Lysine, helix and pocket: a worked exercise in binder mutations

One lysine stands out on this target. It lies in a helix near the start of the chain, and three backbone positions of the starting binder hydrogen-bond to it. Around it are small and greasy helix residues; further along are an acidic aspartate and a stretch of threonine and serine.

The target is carbamoyl-phosphate synthase (glutamine-hydrolyzing) from Eubacteriales, possibly one domain of it. The enzyme makes carbamoyl phosphate, a precursor of arginine and pyrimidines. The binder is a 79-residue minibinder. Every structure and every binding outcome here is computed, not measured in a laboratory, so whether any design really binds is unknown.

Target sequence: MGIAKTFPDALYKGIIATGIKLPKKGGAILMTVRDTDKPELIQLAEEFEKLGFELYATGKTANMLNNQGIATNAVKKIGEGEPNLLDLIESGKISLIINTPTKGRKPERDGFKIRRKAVEMSIPCLTSLDTARAVLECIKLGKNEKDLGVLDLSVFNN
Starting binder: NSEEEERKEKVEEIEDRVILYMYYATDIELVKRLFYAYEFLKEVENDEDFEEEFDRLVNASDEEMVEILIKLSEEYRNR

The predicted pose of the binder on its target:
Amino acid sequence: MGIAKTFPDALYKGIIATGIKLPKKGGAILMTVRDTDKPELIQLAEEFEKLGFELYATGKTANMLNNQGIATNAVKKIGEGEPNLLDLIESGKISLIINTPTKGRKPERDGFKIRRKAVEMSIPCLTSLDTARAVLECIKLGKNEKDLGVLDLSVFNN
Amino acid sequence: NSEEEERKEKVEEIEDRVILYMYYATDIELVKRLFYAYEFLKEVENDEDFEEEFDRLVNASDEEMVEILIKLSEEYRNR
Repeated sequence: MGIAKTFPDALYKGIIATGIKLPKKGGAILMTVRDTDKPELIQLAEEFEKLGFELYATGKTANMLNNQGIATNAVKKIGEGEPNLLDLIESGKISLIINTPTKGRKPERDGFKIRRKAVEMSIPCLTSLDTARAVLECIKLGKNEKDLGVLDLSVFNN
Repeated sequence: NSEEEERKEKVEEIEDRVILYMYYATDIELVKRLFYAYEFLKEVENDEDFEEEFDRLVNASDEEMVEILIKLSEEYRNR
């Protein structure tokens, strides 16, 4: 059994079960990921851009993506003053957040604030690139919440 | 180092087993809990503070591994 096929199908099944709302094409995606995820993010960001999404990211991530030719709007981190990540999320402009938390023994303060604001604004916040890739594939196949909301889980494997 | 590589191999095995378990699960509530358990696993996969937990999980049967992982995930989120 090939894990490559079962991997996205399993995460897709989880997306259905949790009720995560897929962002509409043409929306805006906010990306703030840990350093170890940045290389993988490039491919995902490129694919989201080709689907018509506007991209927002914090400074280092935005610079990296723009250097790769992926048009990305830079956003200030929390604590850098002025309009920052939380202001952008609260504006209602963002339809999907990809935030992979920095690991560590202590809670990540910015990640917690981002996830809390996302809940307040009813914006899906994905915390792994594996789930972000599953969402991307769902959008590419033309799936949406309505197409998925009546599926019986028994259909996934009988 | 070699300890770090062993941890990655254990965690990757646990991740694959969770994915397969979720793929075949038919109970919607179990699928939801497995999804959040997988997200927890991805969040802590490089965290040495969970080394003993990874040892328990990798050596457990699939059913026991799932039960333990879901419990850990829910405790972690409710800390």

The lysine is target K13, bonded by the backbone of binder M22, Y23 and A25. Binder helix 1 also places I19 on target F7, A10 and L11. Helix 2 places F35 among G14, I15, T18, I20 and T131, while Y38 and K42 reach D130. Each step below mutates the incumbent, the best design so far.

1. What happens with L to F at position 20 and D to E at position 27?
Result: The pair is predicted to bind worse, and the incumbent stays. In helix 1, L20 rests on target M1, I3 and T6; D27, in the loop after it, has no steady contact. The variant has no reliable modelled placement, so its new contacts can't be read. A bulky ring may fit poorly where leucine sat, but the two mutations are not separated.

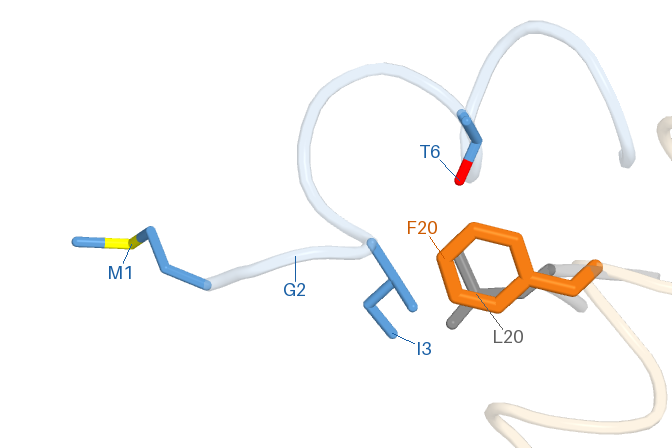
L20F, with the old side chain in gray, the new one in orange and target residues M1, G2, I3 and T6 in blue. Throughout, dashed lines are the polar contacts of just the one model drawn; only those that persist from model to model count as bonds in the text.

2. What happens with F to S at position 35 and E to A at position 45?
Result: This step is predicted to be severely damaging; the incumbent is unchanged. F35, in helix 2, fills a patch made by target G14, I15, T18, I20 and T131, while E45 only grazes R34. Serine is small and polar, so it probably cannot replace the ring's greasy contact. The model finds no dependable pose, and E45A may contribute.

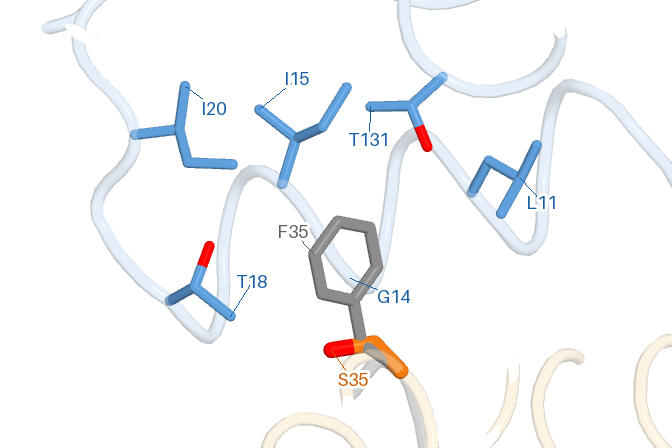
F35S laid onto the earlier design's pose, with target L11, G14, I15, T18, I20 and T131.

3. What happens with M to L at position 22, Y to H at position 23, F to V at position 35 and D to N at position 47?
Result: The set is expected to reduce affinity greatly, and the incumbent remains. M22 touches target A10, Y23 touches T6 and D9, and both offer their backbones to K13. F35 fills its usual patch; D47 makes only slight contact with K103, G104 and R105. Valine is much smaller than phenylalanine, a likely loss of contact, but four mutations share the result and the variant's pose is unreliable.

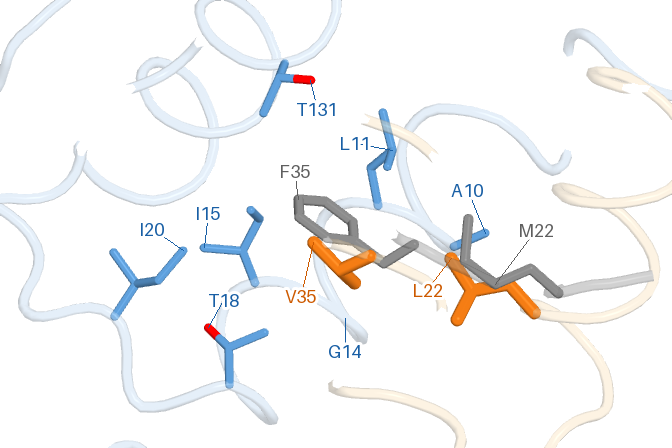
F35V and M22L, with target A10, L11, G14, I15, T18, I20 and T131.

4. What happens with F to Q at position 35 and Y to L at position 38?
Result: The double mutant is predicted to bind far worse, so the incumbent holds. It alters two neighbors in helix 2: F35 in its greasy patch, and Y38, which lies on target F7 and L11 and hydrogen-bonds to D130. Glutamine brings polarity to the first site, and leucine cannot make the hydrogen bond at the second. Either could hurt; without a trustworthy pose, they cannot be told apart.

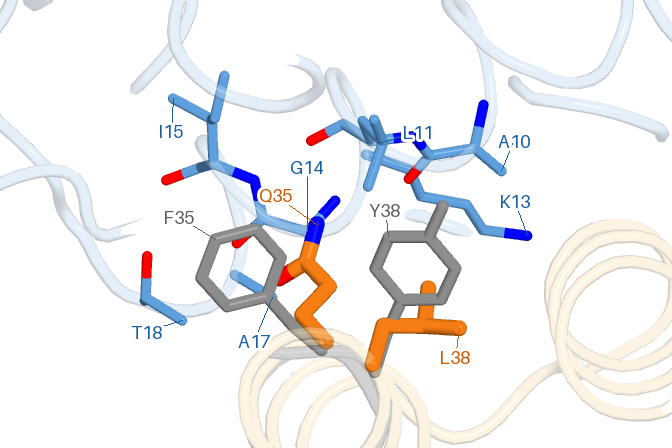
F35Q and Y38L laid onto the earlier design's pose, with target A10, L11, K13, G14, I15, A17 and T18.

5. What happens with D to W at position 27 alone?
Result: The mutation is expected to hurt badly, and the incumbent stays in place. D27 sits in the loop between helices 1 and 2 and has no steady target contact, so no lost contact explains the outcome. The model does not settle on a placement for the variant. One possibility is that a large greasy ring is unwelcome in this loop.

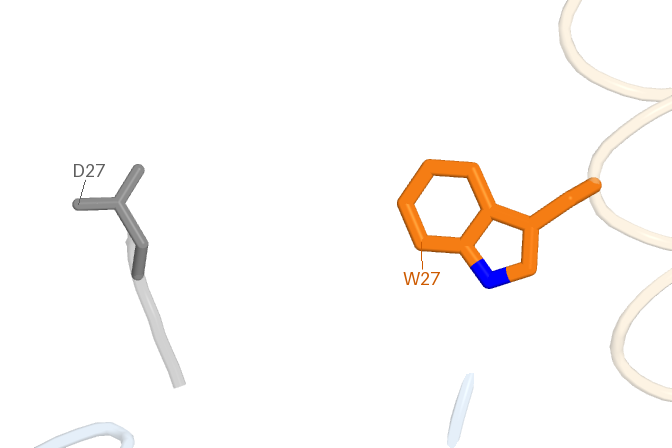
D27W laid onto the earlier design's pose, with no target residue close enough to be drawn.

6. What happens with Y to F at position 24, V to W at position 31, K to H at position 42 and E to D at position 48?
Result: Together these are predicted to be highly damaging; the incumbent is kept. Y24 touches target M1, V31 lies against K13 and A17, and E48 has no steady contact. K42 forms a salt bridge with D130, touches S128 and uses its backbone to bond R34. Tryptophan may be too large for valine's place, but no mutation is isolated and the new pose is uncertain.

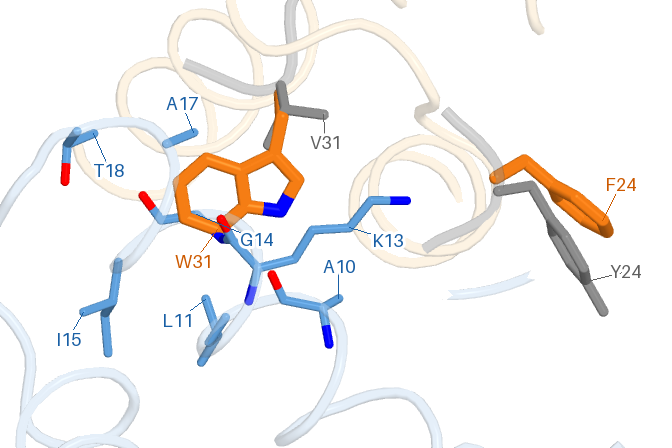
V31W and Y24F laid onto the earlier design's pose, with target A10, L11, K13, G14, I15, A17 and T18.

7. What happens with L to N at position 20, Y to F at position 24, V to E at position 31 and E to D at position 39?
Result: The combination is predicted to bind worse, and the incumbent carries on. Here the binder docks differently. N20 leaves M1, I3 and T6 to bond the backbone of target G104 and touch P107; F24 only grazes K103. E31 gives up K13 and A17 for a salt bridge with R115, and D39 trades T127, S128 and T131 for one with R116. The new polar contacts apparently do not repay the lost fit.

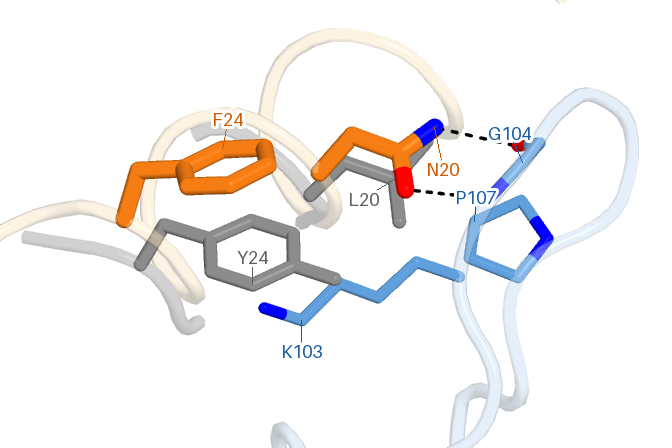
L20N and Y24F, with the old binder laid onto the new pose and target K103, G104 and P107.

8. What happens with D to F at position 27 and K to Y at position 42?
Result: The pair is expected to reduce affinity sharply, leaving the incumbent as it was. D27 makes no steady contact. K42, in helix 2, pairs its positive charge with target D130, and tyrosine has no such charge to offer. That is a plausible cost, but a large ring at position 27 was already predicted to be damaging by itself in step 5. The variant's pose is too uncertain to divide the blame.

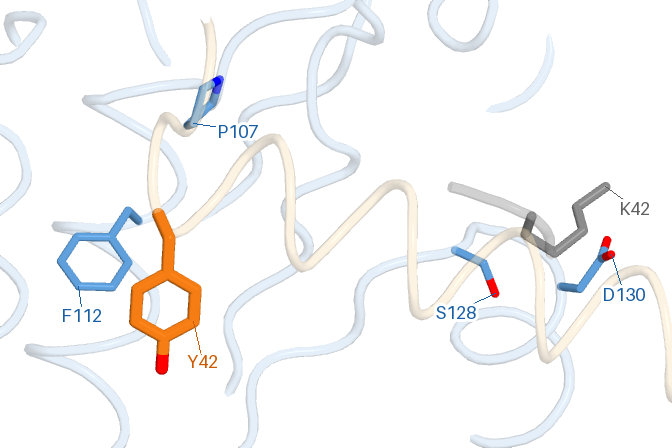
K42Y laid onto the earlier design's pose, with target P107, F112, S128 and D130.

9. What happens with A to D at position 25, T to K at position 26, I to W at position 28 and Y to R at position 38?
Result: The group is predicted to be very damaging, and the incumbent survives. A25 bonds target K13 through its backbone, T26 has no steady contact, I28 sits on A17, and Y38 joins F7, L11 and D130. Replacing Y38 with arginine removes an aromatic ring from a partly greasy site, one possible reason. No dependable pose emerges to show which mutation matters most.

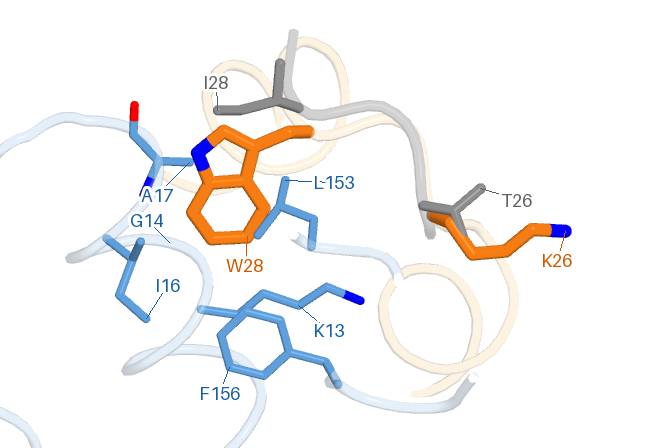
I28W and T26K laid onto the earlier design's pose, with target K13, G14, I16, A17, L153 and F156.

10. What happens with I to K at position 28 alone?
Result: The mutation is predicted to be advantageous, and this design becomes the incumbent. At the start of helix 2, I28 touches only target A17. K28 keeps that contact, adds F156 and forms a salt bridge with D152. Opposite charges probably help here. The modelled gain comes despite the loss of two contacts elsewhere, L20 on I3 and R79 on P107.

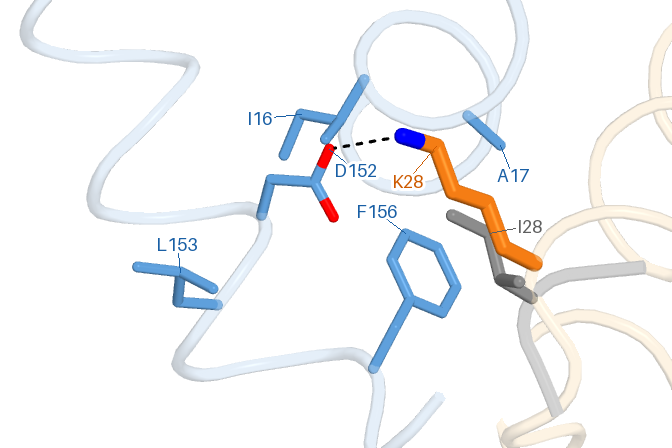
I28K, with target I16, A17, D152, L153 and F156.

11. What happens with Y to N at position 23, T to F at position 26, Y to K at position 38 and Y to W at position 76?
Result: The set is predicted to bind worse, so the incumbent with K28 stays. N23 keeps the backbone bond to target K13 but loses M1, T6 and D9. F26 makes only light contact with V155 and F156, while W76 gains G104 and R105. K38 forms a salt bridge with D130 but leaves F7 and L11, and K42 loses its own bridge to D130. Charge at position 38 seems a poor substitute for the ring, though the mutations are not separated.

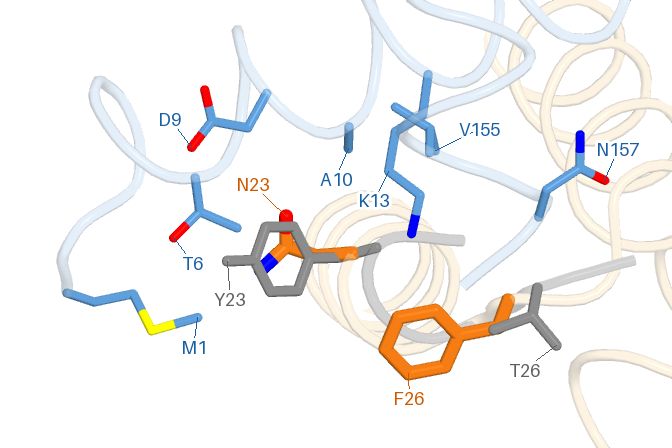
Y23N and T26F, with target M1, T6, D9, A10, K13, V155 and N157.

12. What happens with M to F at position 22 alone?
Result: This mutation is expected to hurt severely, and the incumbent is retained. M22 sits on target A10 and bonds K13 through its backbone. F22 touches F7, A10 and L11, yet that backbone bond is gone and the binder shifts. I19 moves from A10 to T6, and Y23 gives up M1 and T6 for K5. The rigid, bulkier ring probably forces the helix to resettle, at a predicted net cost.

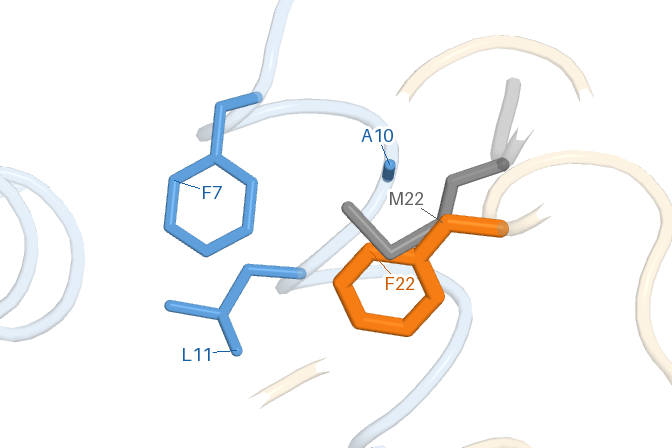
M22F, with target F7, A10 and L11.

13. What happens with F to L at position 35 and E to Q at position 43?
Result: The pair is predicted to be damaging, and the incumbent does not change. L35 keeps only G14 of the five target residues that F35 covers. Q43 keeps P101 and its backbone bond to R34 and gains hydrogen bonds to T127, but loses the salt bridge with R115. Nearby, E45 loses its salt bridge with R34. Leucine's smaller surface is the likelier problem, though the charge lost at position 43 may share in it.

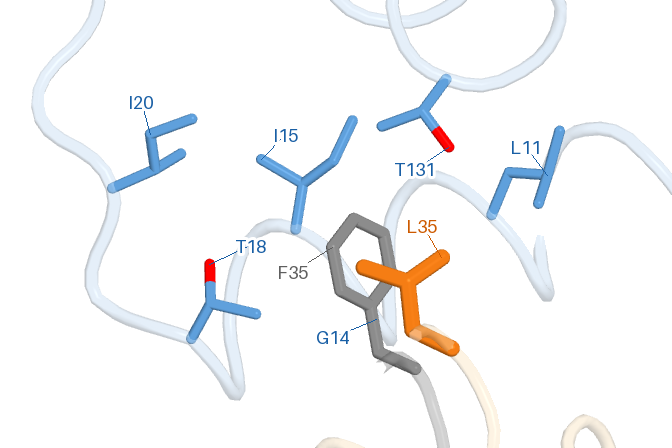
F35L, with target L11, G14, I15, T18, I20 and T131.

14. What happens with K to M at position 42 alone?
Result: Affinity is expected to fall, and the incumbent stays. M42 still touches target S128 and keeps its backbone bond to R34, but the salt bridge with D130 disappears. Methionine carries no charge, which plausibly explains the predicted loss. Elsewhere, E39 drops its hydrogen bond to S128, and E15 comes close to D130, acid facing acid.

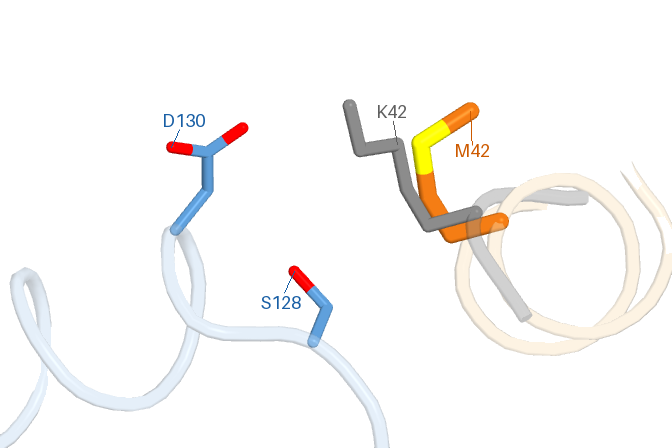
K42M, with target S128 and D130.

15. What happens with E to R at position 15 and K to R at position 32?
Result: The pair is expected to enhance affinity, and it becomes the incumbent. The contacts explain little: R15, in helix 1, only brushes target F7 where E15 had no steady contact, and R32 keeps the A17 and T18 contacts of K32. Swapping an acid for a base on the side of the binder near D130 may help, but neither mutation is tested alone.

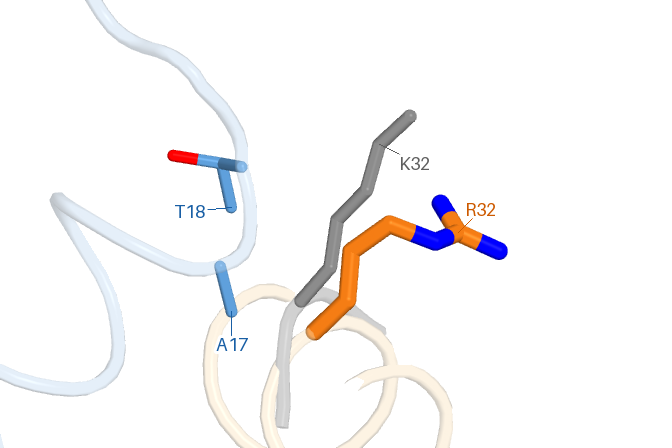
K32R, with target A17 and T18.

16. What happens with Y to K at position 36, Y to F at position 38, E to I at position 43 and E to D at position 45?
Result: The four are predicted to bind worse, and the incumbent remains. K36 barely reaches target T18, which Y36 covers. F38 keeps F7, L11 and D130 in contact but, without a hydroxyl, loses the hydrogen bond to D130. I43 gains G104 but loses its salt bridge with R105 and its contacts with T127. D45 keeps its salt bridge with R34. Lost polar partners may be the cause, with no single mutation identified.

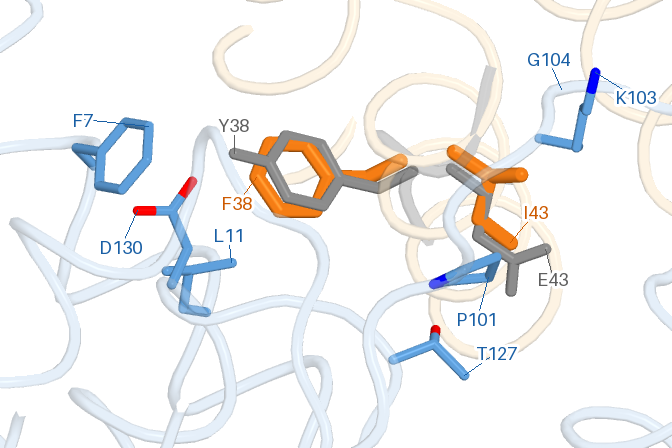
E43I and Y38F, with target F7, L11, P101, K103, G104, T127 and D130.

17. What happens with I to W at position 19, M to K at position 22, T to L at position 26 and E to S at position 39?
Result: This group is predicted to be extremely damaging; the incumbent is untouched. I19 lies among target I3, F7, A10 and L11, with M22 beside it on A10. T26 hydrogen-bonds to N157, and E39 to T127, S128 and T131. A charged lysine at position 22 probably suits this greasy surface badly. The modelled pose is unreliable, so the other three cannot be cleared.

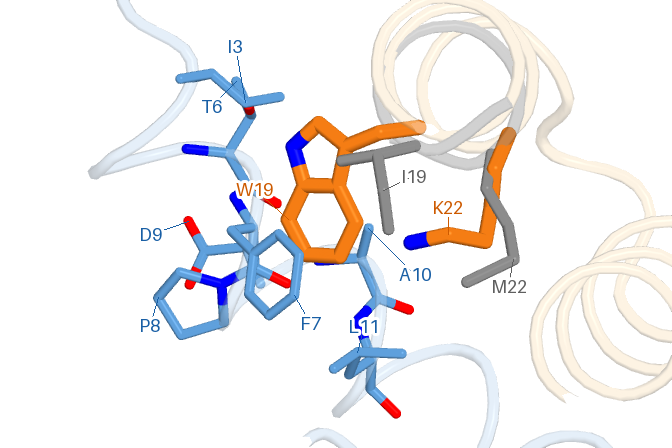
I19W and M22K laid onto the earlier design's pose, with target I3, T6, F7, P8, D9, A10 and L11.

18. What happens with A to M at position 25 and Y to L at position 38?
Result: The double mutant is expected to hurt greatly, and the incumbent stands. A25 bonds target K13 through its backbone, and Y38 touches F7 and L11 while hydrogen-bonding to D130. Leucine can stay greasy but cannot make that bond, a likely part of the cost. The larger side chain at position 25 may also interfere; no firm pose is available to decide.

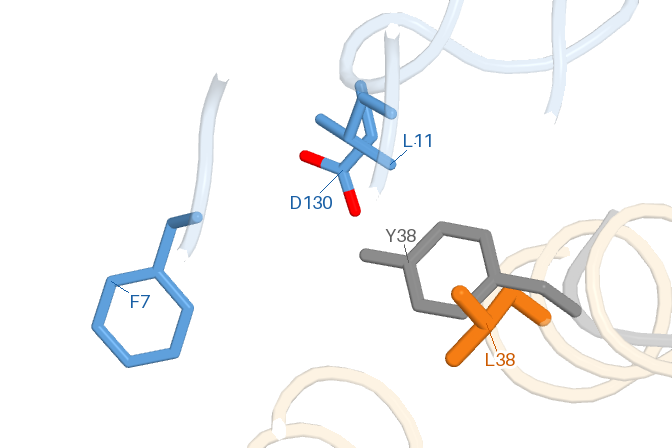
Y38L, with target F7, L11 and D130.

19. What happens with I to L at position 19, T to K at position 26, E to Q at position 39 and N to Q at position 46?
Result: The set is predicted to bind better and becomes the incumbent. L19 keeps target F7, A10 and L11 but drops I3. K26 loses its bonds to N157 and only grazes F156. Q39 still hydrogen-bonds to T127 and T131 and now also touches T131, though S128 is lost. Q46 reaches R34 and K103, which N46 barely met, perhaps because it is longer. K42 loses its salt bridge with D130, so the gain is not uniform, and no single mutation earns the credit.

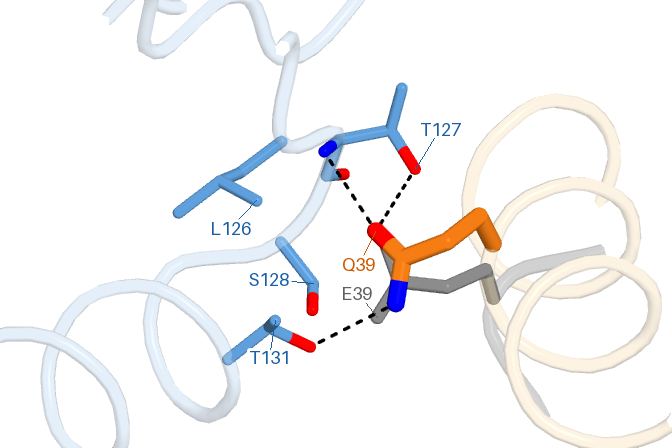
E39Q, with target L126, T127, S128 and T131.

The last incumbent is the best design overall, and it is predicted to bind far better than the starting one. It carries R15, L19, K26, K28, R32, Q39 and Q46.

Final binder: NSEEEERKEKVEEIRDRVLLYMYYAKDKELVRRLFYAYQFLKEVEQDEDFEEEFDRLVNASDEEMVEILIKLSEEYRNR

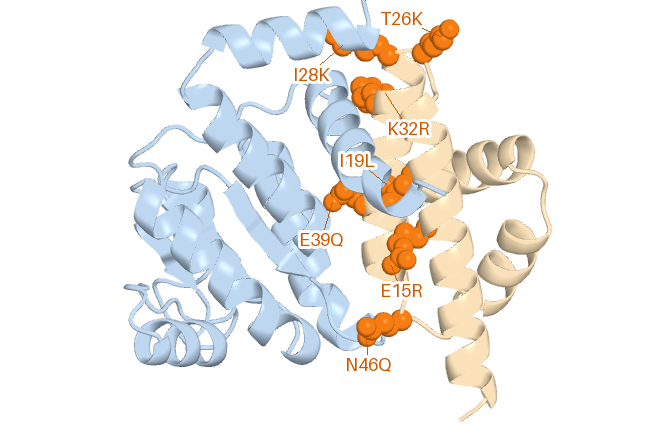
The whole final complex, with the target in pale blue, the binder in pale orange and the side chains that differ from the start as orange spheres.

What this target wants from a binder

The predictions favor a greasy helix 1 face against target F7, A10 and L11. Leucine at position 19 belongs to a favorable set, while tryptophan there appears in a damaging one. Methionine at position 22 is the safest choice: phenylalanine alone is predicted to be very damaging, and leucine and lysine both occur in losing sets. The backbone at positions 22, 23 and 25 should stay free to meet K13.

On helix 2, position 35 favors phenylalanine over G14, I15, T18, I20 and T131. Serine, valine, glutamine and leucine all accompany predicted losses, though never alone. Position 38 favors tyrosine, which combines a ring for L11 with a hydrogen bond to D130; leucine, arginine, lysine and phenylalanine all fare worse in company.

Charge helps when it has a partner. Lysine at position 28 has the clearest support, since it is predicted to help alone, although its salt bridge with D152 is not seen in the final model, where it touches A17 and F156. Glutamates at positions 43 and 45 pair with R115 and R34. Lysine at position 42 is worth keeping, because methionine alone is predicted to hurt, but its bridge to D130 is absent from the final model and so cannot be the whole story. Glutamine at position 39 suits T127 and T131, and arginines at positions 15 and 32 also belong to favorable sets, with credit still shared.

What to avoid, on these predictions, is shrinking or polarizing position 35, putting a bulky ring at position 22, or placing a large aromatic in the loop at position 27, where tryptophan alone is predicted to be very damaging. New salt bridges gained by docking elsewhere, as in step 7, are a poor exchange for this fit.